# Designing a minibinder against AcrR

The target is the DNA-binding transcriptional repressor AcrR from Dorea.

Target sequence: MKTKNEKLRIALLNAGKNEFLAHGYRAVSIRNIATKAGATTGAIYVYFENKEGLFHALVKDTAQELLAFWRQMAARSTRIVRNGCGYVL

Starting binder: DDDDELEELFGLFFDVFIEVLVALGEGKYDTAKDAVKEAIDKLEEEEGEDDEEVRELIAIARVVLGNIREVSEKKPELIRLLVQLIRKARQ

Predicted starting complex, target first:
Amino acid sequence: MKTKNEKLRIALLNAGKNEFLAHGYRAVSIRNIATKAGATTGAIYVYFENKEGLFHALVKDTAQELLAFWRQMAARSTRIVRNGCGYVL
Amino acid sequence: DDDDELEELFGLFFDVFIEVLVALGEGKYDTAKDAVKEAIDKLEEEEGEDDEEVRELIAIARVVLGNIREVSEKKPELIRLLVQLIRKARQ
């Protein structure tokens, strides 16, 4: 269920994404990210602990979205093999 | 702590993972296949009795290897975004 807190978490990730892509990791500040998301720096600390945690969450969420697609492909392939009761070597 | 674990993961698999993503995003299928095979080899070296997540990743990688064209063509924007984010981490 997407609550008001989940909407805020997503807004912080989107603002962080834009800042990291525009300026590179080193130059980005938590204050600028929070401002652009309409939030406080305290919100970033609550959800992500620090700048590195926010960046890693962004990369992880992006990778998980791609991985979810690949899992869907794998599930189709696994179902076909299982239904055949055989296995191609 | 989380920072140390994530750094070790990036250090161990970072170059191979990037190589797979770049080749997929560029549609270089033979290069991508070779990179996926290398990723599988690295994952199998790390596979232990307590790493069901690693085991799942190997299974996914084998499906990617067998369907490289479809994988490359279905989500190119997501692959590109991930490569850009990782490269920006280096500055």
């Amino acid at each position: 269920m997407k609550t008001k807190n989940e909407k805020l978490r997503i807004a912080l990730l989107n603002a962080g994404k834009n800042e990291f892509l525009a300026h590179g990791y080193r130059a980005v500040s938590i204050r600028n990210i929070a401002t652009k998301a309409g939030a406080t720096t305290g919100a970033i600390y609550v959800y992500f602990e620090n700048k590195e945690g926010l960046f890693h969450a962004l990369v992880k969420d992006t990778a998980q979205e791609l991985l979810a697609f690949w899992r869907q492909m794998a599930a189709r392939s696994t179902r076909i093999v299982r239904n055949g009761c055989g296995y191609v070597l | 702590d989380d920072d140390d674990e994530l750094e070790e993961l990036f250090g161990l698999f970072f170059d191979v993972f990037i190589e797979v993503l770049v080749a997929l995003g560029e549609g270089k299928y033979d290069t991508a296949k070779d990179a996926v095979k290398e990723a599988i080899d690295k994952l199998e070296e790390e596979e232990g009795e307590d790493d069901e997540e690693v085991r799942e990743l190997i299974a996914i990688a084998r499906v990617v290897l067998g369907n490289i064209r479809e994988v490359s063509e279905k989500k190119p924007e997501l692959i590109r975004l991930l490569v850009q984010l990782i490269r920006k981490a280096r500055q």

All structures and binding effects here, however plausible, are computed rather than measured.

## Binder helices 3, 4 and 5

The first design replaces K with E at position 74 and A with G at position 89. The modelled interface improves, making this the incumbent. E74 keeps the lysine's packing on target F69, and its negative charge may better suit nearby target R76. G89 only grazes target F55, where alanine packed, while binder Q91 gains a backbone hydrogen bond with target R26. Either replacement could be responsible.

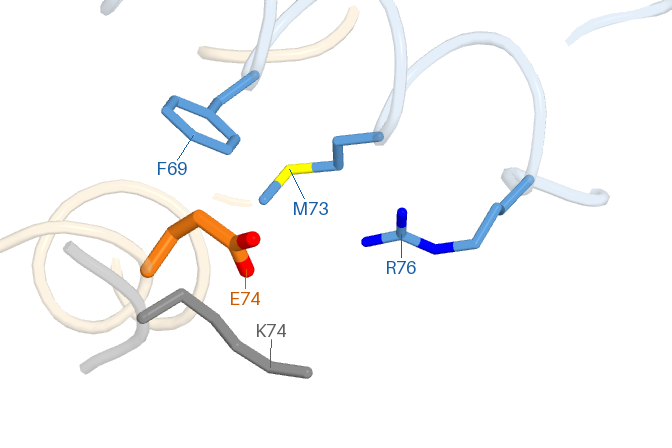
K to E at position 74 near target F69, M73 and R76, with the old side chain gray, the new one orange and the target blue. Dashes in these pictures mark polar contacts in a single prediction; the text counts only contacts that most of the models share.

Next come I to L at position 60 and V to A at position 71. Binding is predicted to strengthen, and both carry forward. L60 packs on target W70 and R71, as isoleucine did. A71 stays against target W70 and M73 and adds a backbone hydrogen bond to W70, while binder E70 and E74 form salt bridges with target R76. Perhaps the smaller alanine lets helix 4 settle closer.

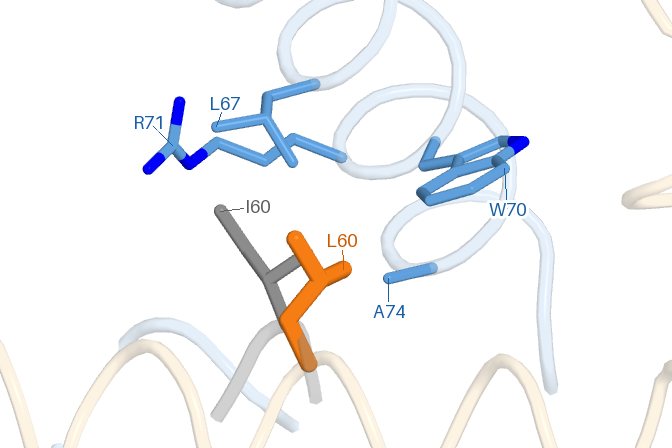
I to L at position 60, with target L67, W70, R71 and A74.

With E to M at position 5 and L to I at position 85, the modelled interface deteriorates sharply. M5, in helix 1, merely brushes target R71. In helix 5, I85 keeps target L58 but trades target L21 for F55, and binder L81 loses target T62. Isoleucine branches close to the backbone and may fit this hydrophobic patch less well.

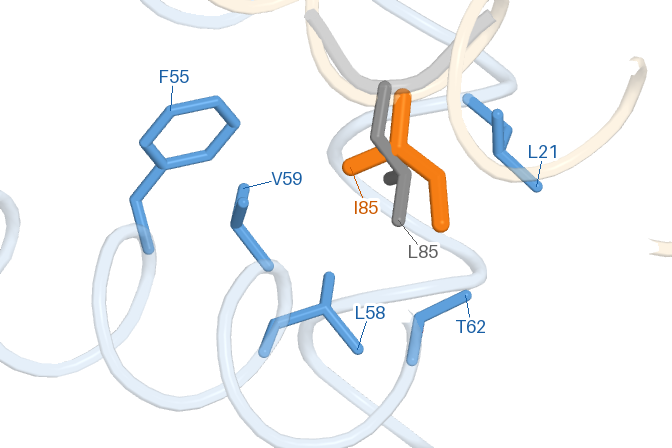
L to I at position 85, with target L21, F55, L58, V59 and T62.

Changing K to V at position 75 and L to N at position 78 is predicted to weaken binding greatly, leaving no reliable placement for the binder. In the incumbent, loop residue K75 lies on target F69, and L78 covers target E65, L66 and F69. A short valine and a polar asparagine probably cannot supply the same nonpolar surface.

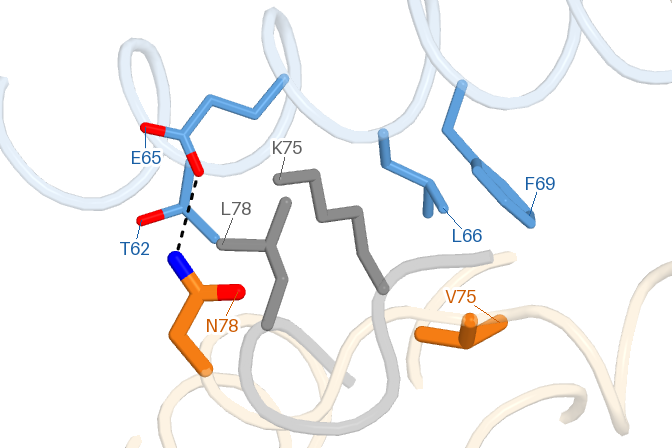
L to N at position 78 and K to V at position 75, with target T62, E65, L66 and F69.

## Around target Y25 and W70

D to N at position 2 and K to I at position 88 leave the modelled interface about as good, so the incumbent stays. Position 2 has no lasting target contact either way. Near the end of helix 5, I88 keeps target L21 and G24 and adds packing on Y25 and F55, but loses the backbone hydrogen bond with Y25. The gains and losses may cancel.

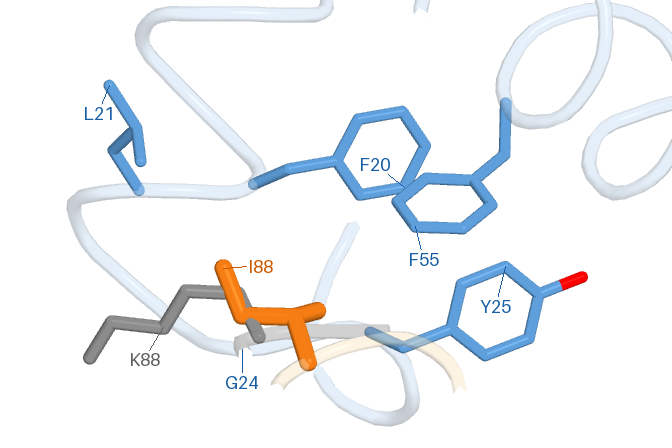
K to I at position 88, with target F20, L21, G24, Y25 and F55.

The following design takes L to S at position 24 and Q to D at position 91. The modelled interface deteriorates severely, and the complex becomes uncertain. L24, in helix 1, had packed on target W70, a large ring that serine is ill suited to cover. Terminal Q91 bonded to target R26 through its backbone, which aspartate could also do, so I suspect the serine more.

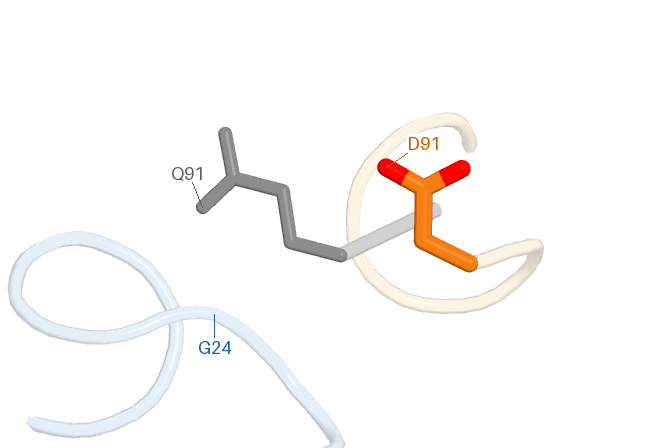
Q to D at position 91, near target G24.

L to F at position 81, combined with K to Q at position 88, is predicted to weaken binding substantially. F81 retains the leucine's partners, target K17, L21 and T62. Q88 only skims target F20, L21, G24 and Y25, without the backbone hydrogen bond. Since I88 also lacked that bond at no net cost, lost packing or the bulk of F81 is the likelier explanation.

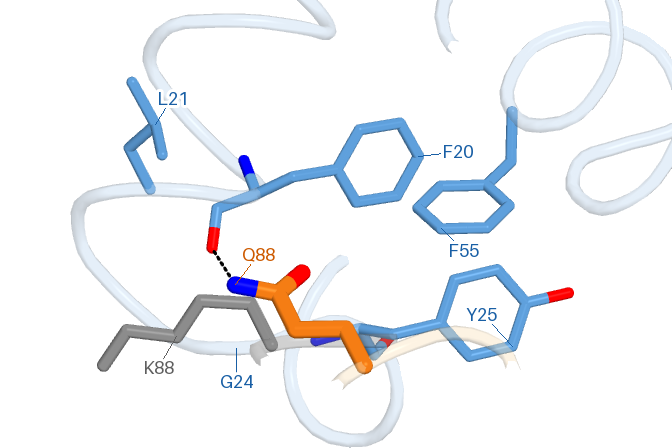
K to Q at position 88, with target F20, L21, G24, Y25 and F55.

When A goes to D at position 71 and E to D at position 74, the modelled interface deteriorates drastically, with no dependable docking. D71 would press a charge against target W70 and M73, where alanine packed. D74 keeps its charge but may be too short both to lie on target F69 and to reach R76.

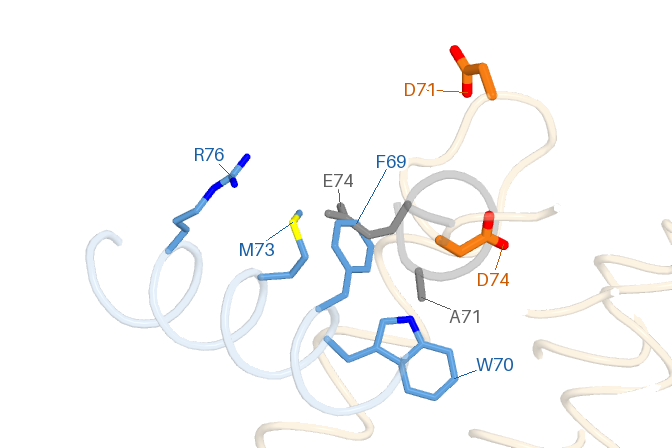
E to D at position 74 and A to D at position 71, with target F69, W70, M73 and R76.

A large weakening of binding is predicted for L to Q at position 60 with E to D at position 70. The binder's placement is unresolved, so the reasoning rests on the old contacts. Glutamine would put a polar amide where leucine packed on target W70 and R71. Shortening binder E70 could compromise its packing on target M73 and its salt bridge with R76.

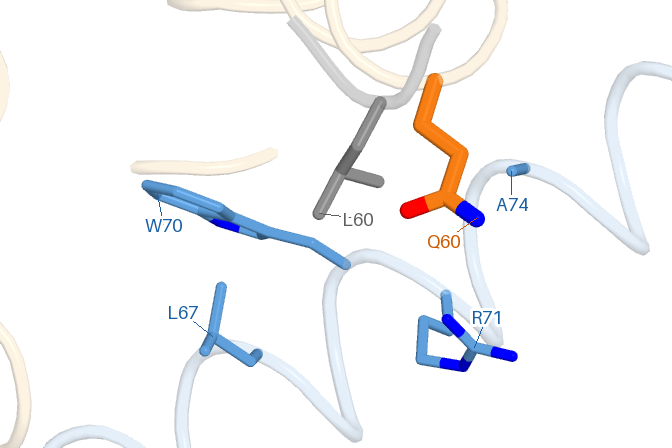
L to Q at position 60, with target L67, W70, R71 and A74.

Replacing L with T at position 21 and G with F at position 89 leaves predicted binding essentially unchanged, and neither is kept. T21, in helix 1, meets target L66 and W70 as lightly as leucine did. F89 packs on target Y25 and F55, which glycine hardly reached, so there is room for a ring, though the pair brings no net benefit.

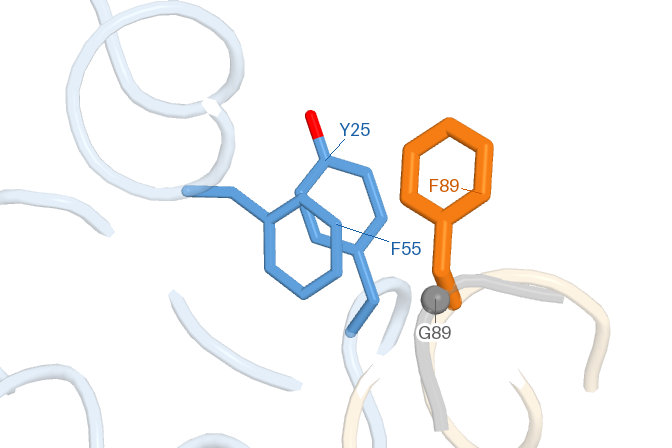
G to F at position 89, with target Y25 and F55.

## Along the target helix from T62 to R76

With D to E at position 15 and L to Q at position 78, the modelled interface deteriorates markedly. Position 15, in helix 1, stays out of steady contact. Q78 hydrogen-bonds to target E65 but gives up the leucine's packing on E65, L66 and F69. Binder L24 also loses target W70, and binder E74 its salt bridge with R76. One polar bond seems poor compensation.

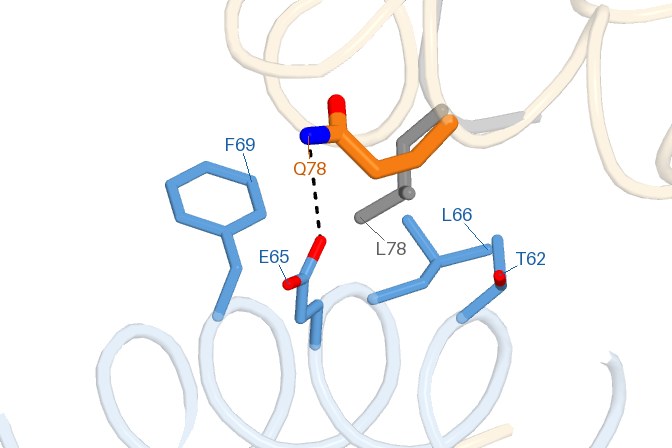
L to Q at position 78, with target T62, E65, L66 and F69.

V to F at position 64 and L to T at position 82 are predicted to weaken binding severely, and no trustworthy complex emerges. V64, in helix 3, sat against target W70, where phenylalanine may be too bulky. L82, in helix 5, packed on target T62 and A63, which the shorter, more polar threonine may cover poorly.

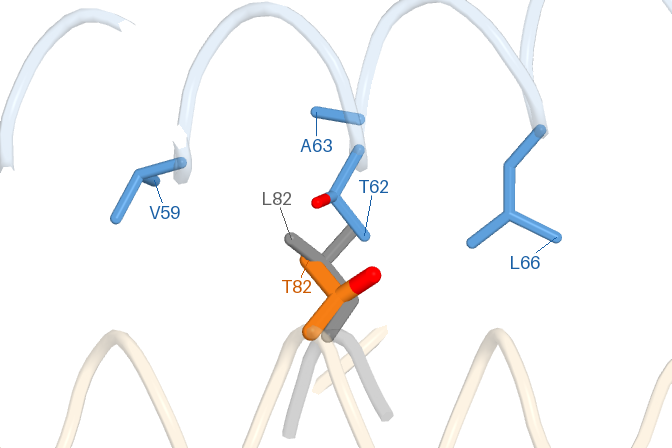
L to T at position 82, with target V59, T62, A63 and L66.

Another design pairs V to F at position 64 with K to F at position 88. The modelled interface deteriorates heavily, again without a credible arrangement. The shared F64 points to crowding at target W70, although F88 might also disturb the lysine's contacts with target L21, G24 and Y25.

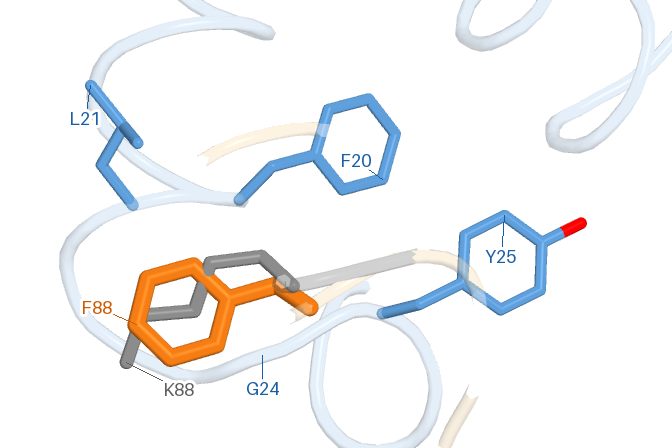
K to F at position 88, with target F20, L21, G24 and Y25.

Helix 3 then receives E to S at position 56 and V to S at position 63. The modelled interface improves, and this design becomes the incumbent. E56 had no steady contact by this stage, and S56 just brushes target R71. S63 lightly touches target M73 and A74, whereas valine packed on A74. These contacts do not explain the gain.

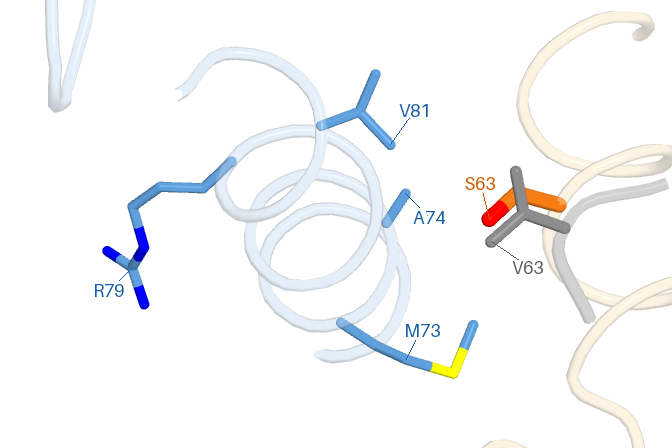
V to S at position 63, with target M73, A74, R79 and V81.

G to E at position 11 with L to K at position 78 is predicted to weaken binding. E11, in helix 1, makes a glancing new contact with target H56. K78 forms a salt bridge with target E65 but loses the leucine's packing, and binder L82 loses target L66. Even a complementary charge appears not to replace hydrophobic cover here.

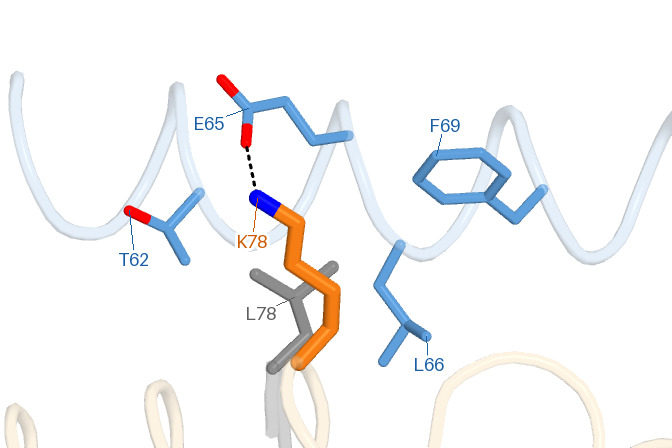
L to K at position 78, with target T62, E65, L66 and F69.

Combining K to M at position 75 with L to K at position 78 makes the modelled interface deteriorate greatly, leaving the binder's position in doubt. Both original residues packed on target F69. The loss exceeds that of the previous K78 design, hinting that K75 matters too, though the two designs also differ at position 11.

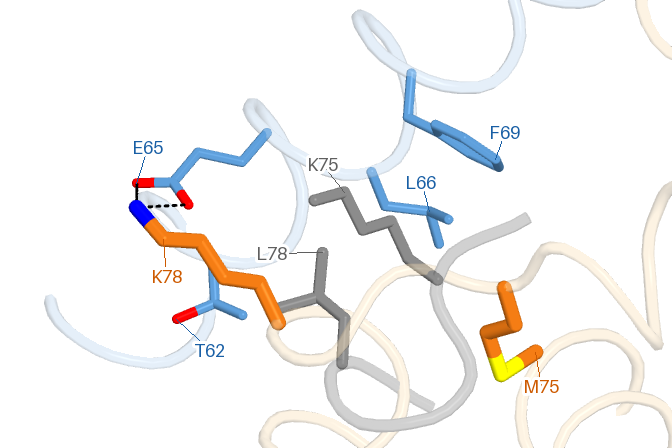
L to K at position 78 and K to M at position 75, with target T62, E65, L66 and F69.

## What AcrR wants from a binder

The best design carries S56, L60, S63, A71, E74 and G89. Its interface is confidently modelled, and it is predicted to bind far better than the start.

Final binder: DDDDELEELFGLFFDVFIEVLVALGEGKYDTAKDAVKEAIDKLEEEEGEDDEEVRSLIALARSVLGNIREASEEKPELIRLLVQLIRKGRQ

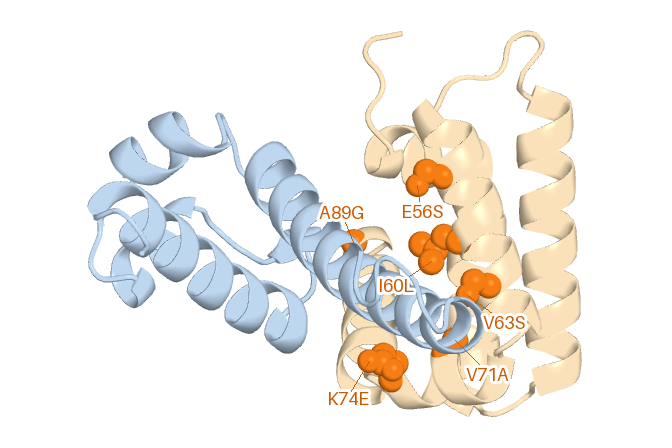
The final complex, with the target pale blue, the binder pale orange and side chains that differ from the start as orange spheres.

Because replacements come in pairs, preferences at single positions are inferences. The predictions favor nonpolar cover for target W70 from binder L24, L60, a compact V64 and a small A71. They favor leucines at binder positions 78, 81, 82 and 85, along the surface running from target F69 and L66 to L58 and L21. Long polar side chains suit the margins: glutamates at 70 and 74 reach target R76, lysine at 75 lies on target F69, and lysine at 88 packs on target L21 and G24. Binder positions 56 and 63 accept serine, and 89 accommodates glycine or phenylalanine.

The predictions disfavor polar or charged residues in the hydrophobic center, most consistently at binder position 78, even when they bond to target E65. They also argue against phenylalanine at 64 and against shortening the glutamates to aspartate.